This site asks a binder to meet opposite charges at close quarters. On the target, an XRE family transcriptional regulator from Listeria, aspartates and arginines lie near one another, among isoleucines and a tyrosine that offer nonpolar surface. The binder is a nanobody, numbered sequentially along its chain. All structures and binding outcomes here are computed, and none is measured.

Target sequence: MYVDINGLKKKISEKNKSINNVADYLGIDRSTFYRKLQNGGLTFTIREVHKIVDGIPLSKKEATEIFLCKKSLKCDKQKLVKN

Starting nanobody, the first running best: DVQLVESGGGLVQPGGSLRLSCAYSGSGFSSYAFDWYRQAPGKERELVAGIDWRRRTYADSTNYADSVKGRFTISRDSAKNTVYLQMNSLKPEDTAVYYCNALEFSGLSVTKYWGQGTQVTVSS

Predicted complex (target, then binder):
Amino acid sequence: MYVDINGLKKKISEKNKSINNVADYLGIDRSTFYRKLQNGGLTFTIREVHKIVDGIPLSKKEATEIFLCKKSLKCDKQKLVKN
Amino acid sequence: DVQLVESGGGLVQPGGSLRLSCAYSGSGFSSYAFDWYRQAPGKERELVAGIDWRRRTYADSTNYADSVKGRFTISRDSAKNTVYLQMNSLKPEDTAVYYCNALEFSGLSVTKYWGQGTQVTVSS
Repeated sequence: MYVDINGLKKKISEKNKSINNVADYLGIDRSTFYRKLQNGGLTFTIREVHKIVDGIPLSKKEATEIFLCKKSLKCDKQKLVKN
Repeated sequence: DVQLVESGGGLVQPGGSLRLSCAYSGSGFSSYAFDWYRQAPGKERELVAGIDWRRRTYADSTNYADSVKGRFTISRDSAKNTVYLQMNSLKPEDTAVYYCNALEFSGLSVTKYWGQGTQVTVSS
């Protein structure tokens, strides 16, 4: 089970939010949030996931597709397709 | 142009102390996060310490690698545009080139700027 980091970033961008905004909402600093994204999102706590789902917000379907992604390479599909 | 210059490295005996400095030139020092990395010969570069600030509290937030907790302290002085790494109780395992890294946040993008490094050698 994987986190779709590109999908998460896309949703954050669609809601006109930044790394600063989300880090503030989670109660962590920007570089900590950045490192969680760079680490594939697997170091997000359940509380942080709940805050993201509520605060962006994400629908139940979107949250499932992002945080319970079963497609290891396809979760990063946008990186592969960019080229 | 963002430029970073590390200084303060040198040769020191085990148990000794050094303070590294990272002089930042450019605008926006207060808006950047800063990390110290180190790279020993034949090893990959590793994060040592980081300093950022939480926007809502306007207070510095620090983090450390487990191997340096309690011995190293990262800090910054916005008036001097300088980031410091105070290294106490130095061990031979701390021997490395130490690099300063600035992180610029813009939206969802992060741009990293690197210094050229300063050598720290801990030798009995």

## Mutant 1

For this binder, D52Q and R54S in CDR2, with L103F and V110Y in CDR3, are predicted to hinder binding severely. No reliable pose emerges. In the starting design, Asp52 forms a salt bridge with target Arg30 and hydrogen bonds to target Ser31 and the backbone of both. Glutamine cannot supply that charge. The other changes shorten a side chain lying against target Gly27 and Asp29 and enlarge two against Tyr34, so the cause is unresolved.

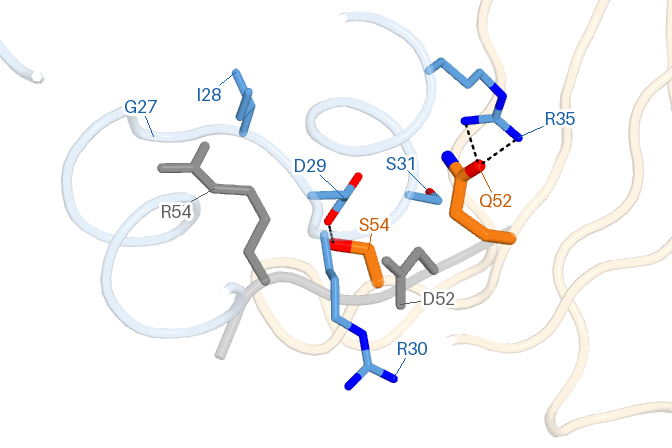
D52Q and R54S near target Gly27, Asp29, Arg30 and Ser31, with old side chains gray, new ones orange and target residues blue. In every panel, a dashed line is a polar contact in that particular model; the text follows the consensus of the predictions, so the two can differ.

## Mutant 2

Relative to the running best, D52S, F105H, G107V and L108K are predicted to bind far worse. The model cannot place the binder with confidence. Besides removing the acid at 52, the changes disturb CDR3, where Phe105 rests on target Ile19, Arg30 and Ser31, Gly107 hydrogen bonds backbone to backbone with Ile19, and Leu108 lies against Lys9, Ile12, Ser13 and Ser18. A lysine there may be repelled by target Lys9.

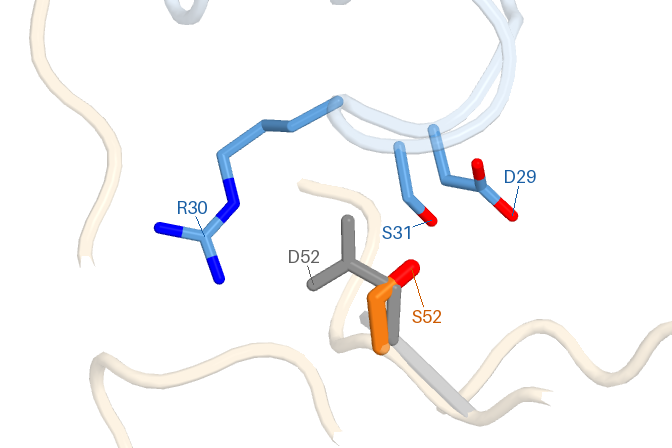
D52S laid onto the earlier design's pose, beside target Asp29, Arg30 and Ser31.

## Mutant 3

Y32F in CDR1, together with D52E, W53Q and L108W, is expected to weaken the complex. Glu52 keeps the salt bridge and hydrogen bonds. Trp108 gives up target Ser13 but reaches Ile19, Phe33, Leu37 and the Lys17 backbone. Phe32 still only grazes the target, Gln53 makes no lasting contact, and binder Arg54 loses its hydrogen bond to target Gly27. The wider reach of tryptophan brings no net gain in this combination.

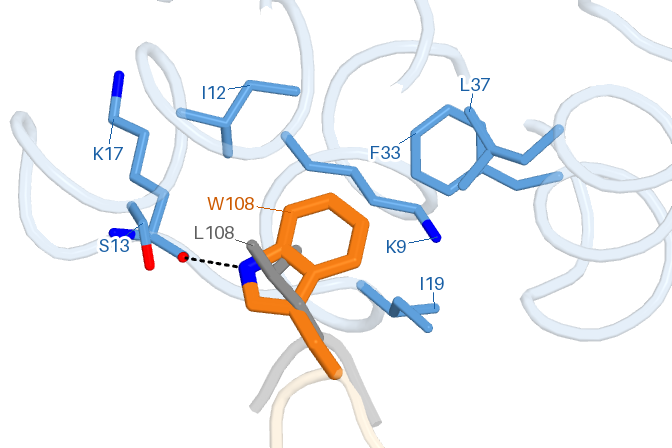
L108W among target Lys9, Ile12, Lys17, Ile19, Phe33 and Leu37.

## Mutant 4

The model suggests that Y32Q, A33N, R56Y and F105D leave affinity much lower than before. The pose is uncertain. Binder Tyr32 and Ala33 only brush the target, while Arg56 leans on target Asp24. F105D is a plausible culprit, since it puts a charge where an aromatic ring covers target Ile19.

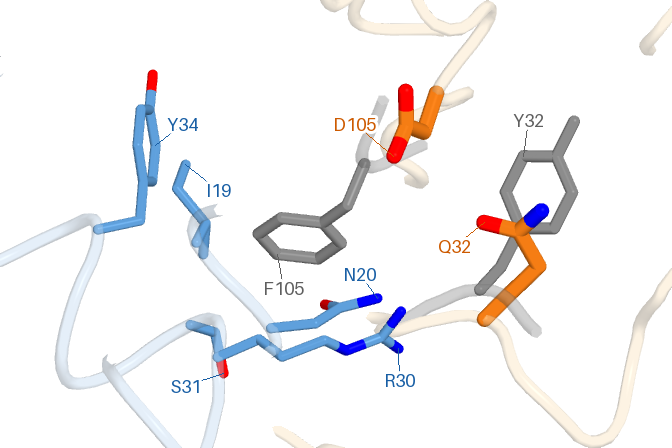
F105D and Y32Q laid onto the earlier design's pose, near target Ile19, Arg30, Ser31 and Tyr34.

## Mutant 5

Introduced into the binder, D35A in CDR1 and L108Q give a predicted affinity that is compromised. Alanine loses the salt bridge from binder Asp35 to target Arg35, although binder Tyr37 picks up a hydrogen bond to that arginine. Gln108 touches target Ser13 and bonds to the Lys17 backbone, but leaves Lys9, Ile12 and Ser18. The new hydrogen bonds apparently do not repay the lost charge pairing and nonpolar contact.

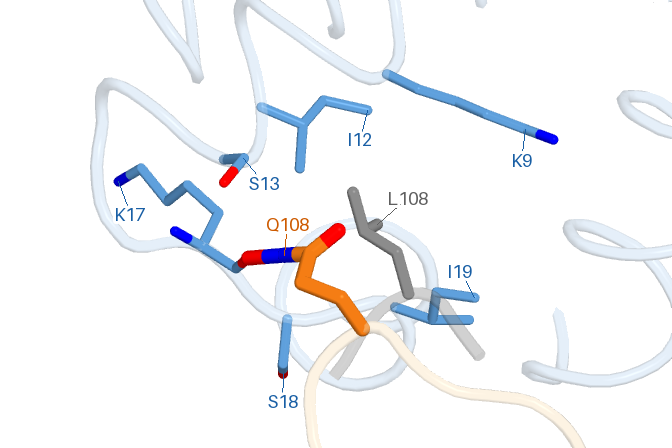
L108Q beside target Lys9, Ile12, Ser13, Lys17 and Ser18.

## Mutant 6

My read of the prediction for R54W and L108Y is a large loss in affinity. No dependable pose is found. Tryptophan removes a positive charge next to target Asp29, and tyrosine brings a rigid, polar-tipped ring toward Ile12. Size at 108 is an incomplete explanation, because the larger Trp108 is accommodated in mutant 3.

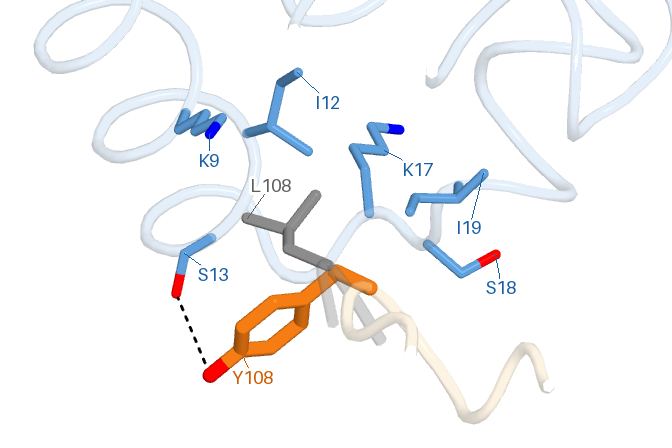
L108Y near target Lys9, Ile12, Ser13 and Ser18.

## Mutant 7

For this binder, S31T in CDR1 and F105E are predicted to hinder binding greatly. The complex has no trustworthy pose. Binder Ser31 bonds to target Arg30 through its backbone, which threonine could in principle also do. Suspicion therefore falls on Glu105: even with target Arg30 nearby, an acid seems a poor substitute for the ring.

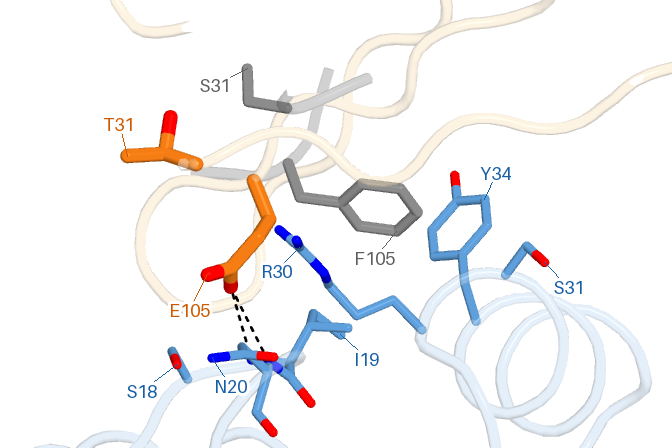
F105E and S31T near target Ile19, Arg30 and Ser31.

## Mutant 8

Relative to the running best, R55S, F105I, V110A and K112S are expected to bind much worse. Ile105 keeps the same target neighbors as phenylalanine, and Ala110 still touches Tyr34. However, Ser55 hardly reaches target Asp24, Ser112 lets go of Tyr34, and binder Asp52 loses its bond to the Arg30 backbone. Every substituted side chain is smaller, so the interface may simply be less well filled.

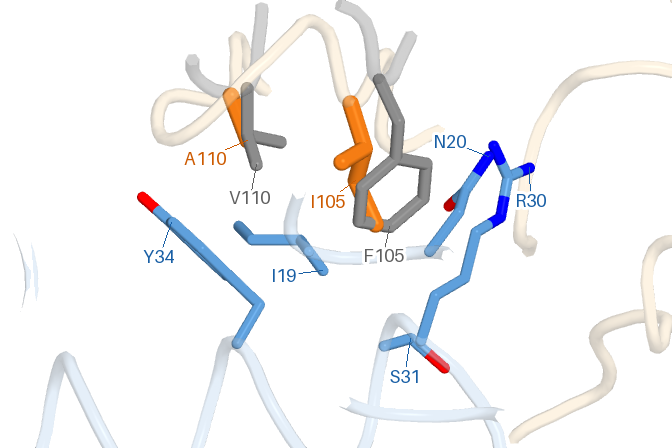
F105I and V110A against target Ile19, Arg30, Ser31 and Tyr34.

## Mutant 9

Y32W, G50P, D52K and V110T are expected to weaken the complex sharply. The model settles on no pose. Lys52 would face target Arg30 with a like charge, and proline restricts the backbone where binder Gly50 skims target Arg35. Either could be disruptive, as could added bulk at 32 or polarity at 110.

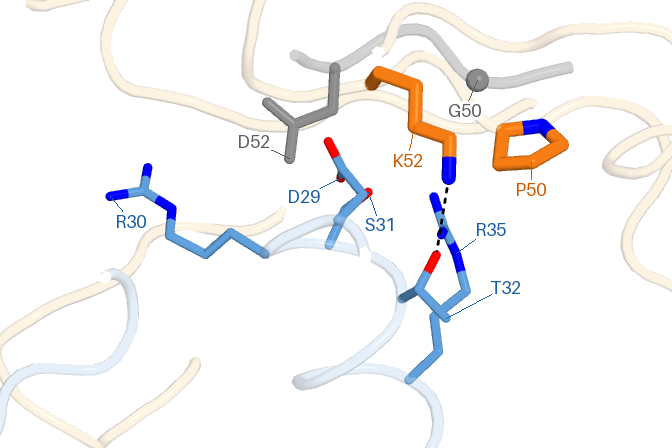
D52K and G50P near target Asp29, Arg30, Ser31 and Arg35.

## Mutant 10

The model suggests that R55G and R56S leave affinity far lower than before. The binder's placement becomes unreliable. Both of these CDR2 arginines lie against target Asp24, so the pair of changes removes their long side chains and complementary charge together. Glycine may also loosen the loop.

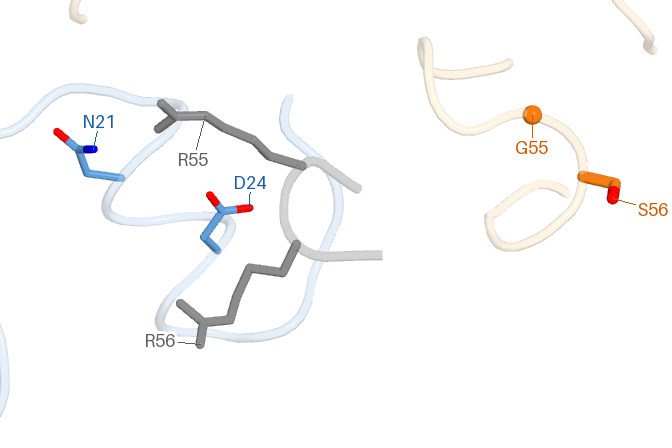
R55G and R56S laid onto the earlier design's pose, beside target Asn21 and Asp24.

## Mutant 11

Introduced into the binder, D35W and L108Q give a predicted affinity that is badly compromised. No credible pose remains. This mutant differs from mutant 5 only in having tryptophan rather than alanine at 35, and it fares worse. Neither can form the salt bridge to target Arg35, so the extra penalty probably reflects bulk.

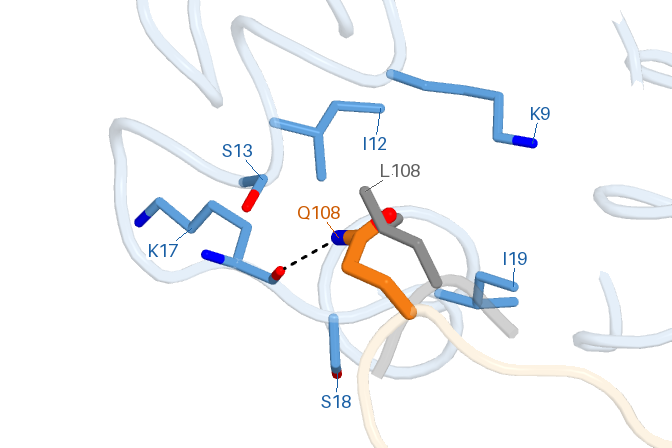
L108Q near target Lys9, Ile12, Ser13 and Lys17.

## Mutant 12

My read of the prediction for D35H, G50A, R55Q and F105V is a steep drop in affinity. With no convincing pose, new contacts cannot be judged. The changes remove the binder's charges facing target Arg35 and Asp24, add a methyl near Arg35 and shrink the cover over Ile19.

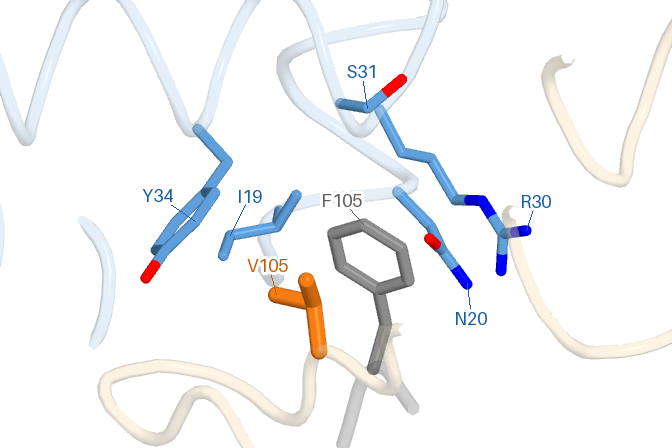
F105V laid onto the earlier design's pose, near target Ile19, Arg30 and Ser31.

## Mutant 13

For this binder, D52E, W53Y, L103M and K112E are predicted to help binding. All four carry forward into the running best. Glu52 preserves the network with target Arg30 and Ser31, while Tyr53 stays peripheral. Flexible Met103 touches target Ser31 as well as Tyr34, and Glu112 adds a hydrogen bond to Tyr34 while still lying against it. Binder Arg54 now forms a salt bridge with target Asp29. The credit belongs to the set, particularly as D52E also occurs in the weaker mutant 3.

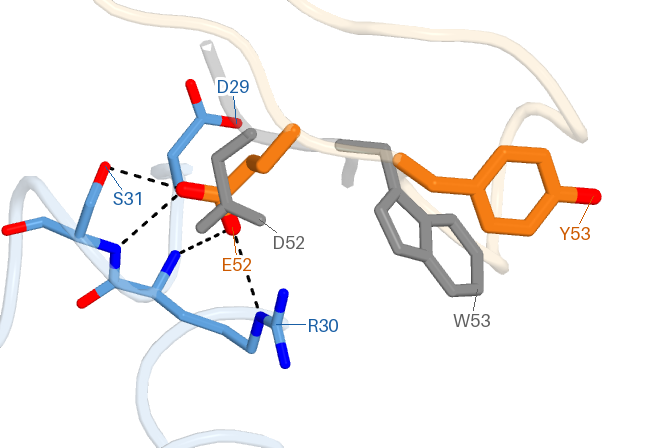
D52E and W53Y beside target Asp29, Arg30 and Ser31.

## Mutant 14

Relative to the running best, E52D, R54S, S109G and E112Q are predicted to bind worse. Asp52 keeps only the salt bridge to target Arg30, and Ser54 loses both target Ile28 and the Asp29 salt bridge. Gln112 still hydrogen bonds to target Tyr34, but it and Met103 no longer pack against the ring. Position 109 stays out of steady contact. Since Asp52 makes the full network in the starting design, its shorter length alone does not explain the loss.

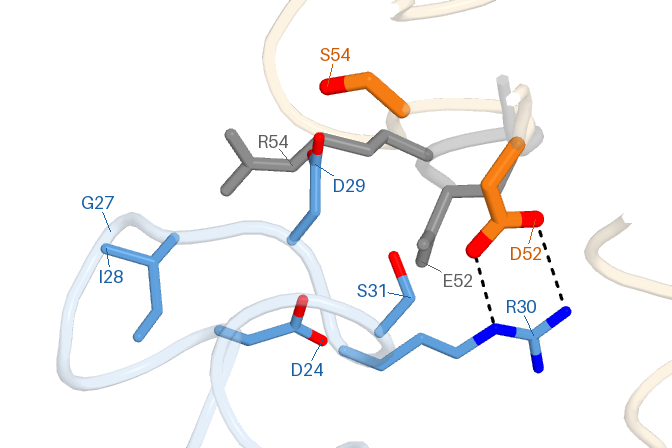
E52D and R54S near target Ile28, Asp29, Arg30 and Ser31.

## Mutant 15

S31N, A33L, R54Y and R56T are expected to weaken the complex substantially. The model offers no secure pose. Tyr54 cannot form the salt bridge to target Asp29, and threonine may be too short to replace Arg56, which in the running best touches target Asp24 and bonds to its backbone. The larger CDR1 residues might also crowd target Arg30.

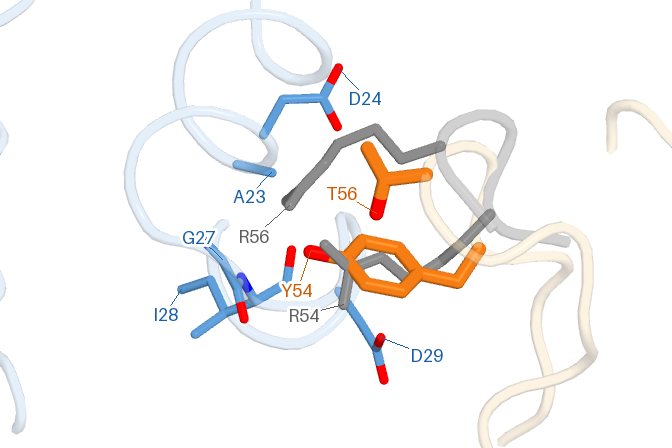
R54Y and R56T near target Asp24, Ile28 and Asp29.

## Mutant 16

The model suggests that R56M and T57I leave affinity higher than before. Both carry forward. Met56 still lies against target Asp24 but gives up the backbone hydrogen bond, and position 57 has no lasting target contact before or after. These contacts do not explain the gain, though they suggest that 56 need not be charged.

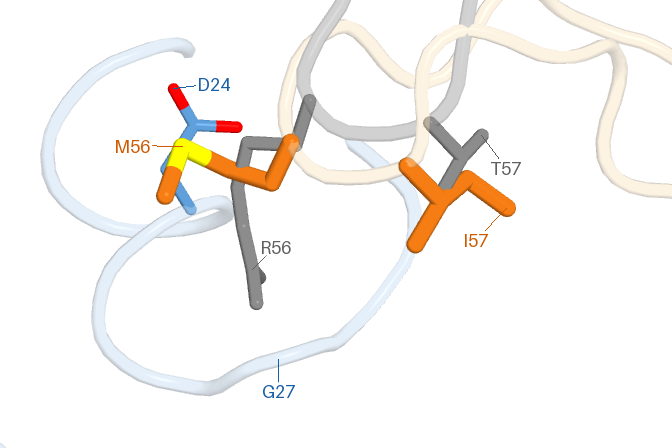
R56M and T57I near target Asp24 and Gly27.

## What the predictions favor

Mutant 16 is the best design overall, carrying D52E, W53Y, R56M, T57I, L103M and K112E. It is predicted to bind far better than the start, with moderate confidence in the modelled interface.

Final sequence: DVQLVESGGGLVQPGGSLRLSCAYSGSGFSSYAFDWYRQAPGKERELVAGIEYRRMIYADSTNYADSVKGRFTISRDSAKNTVYLQMNSLKPEDTAVYYCNAMEFSGLSVTEYWGQGTQVTVSS

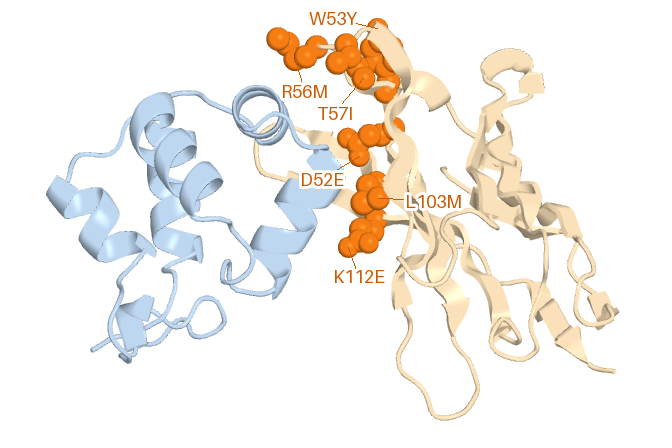
The whole final complex, with the target pale blue, the binder pale orange and side chains that differ from the start as orange spheres.

No mutant changes just one residue of the running best, so these preferences are inferences. The predictions favor matching the target's charges: an acid at binder 52 for Arg30 and Ser31, Asp35 for target Arg35, and arginines at 54 and 55, which in the final design form salt bridges with target Asp29 and Asp24. At 56, the long, neutral methionine serves.

In CDR3, they favor Phe105 over target Ile19, Gly107 bonded to its backbone, and nonpolar Leu108 against Ile12. Binder Met103, Val110 and Glu112 surround target Tyr34, combining packing with a hydrogen bond.

The changes to avoid are those found in mutants predicted to bind worse: neutral or positive residues at 52, loss of the acid at 35 (especially for something bulky), loss of arginine at 54 or 55, short residues at 56, smaller or polar residues at 105, and polar or aromatic residues at 108.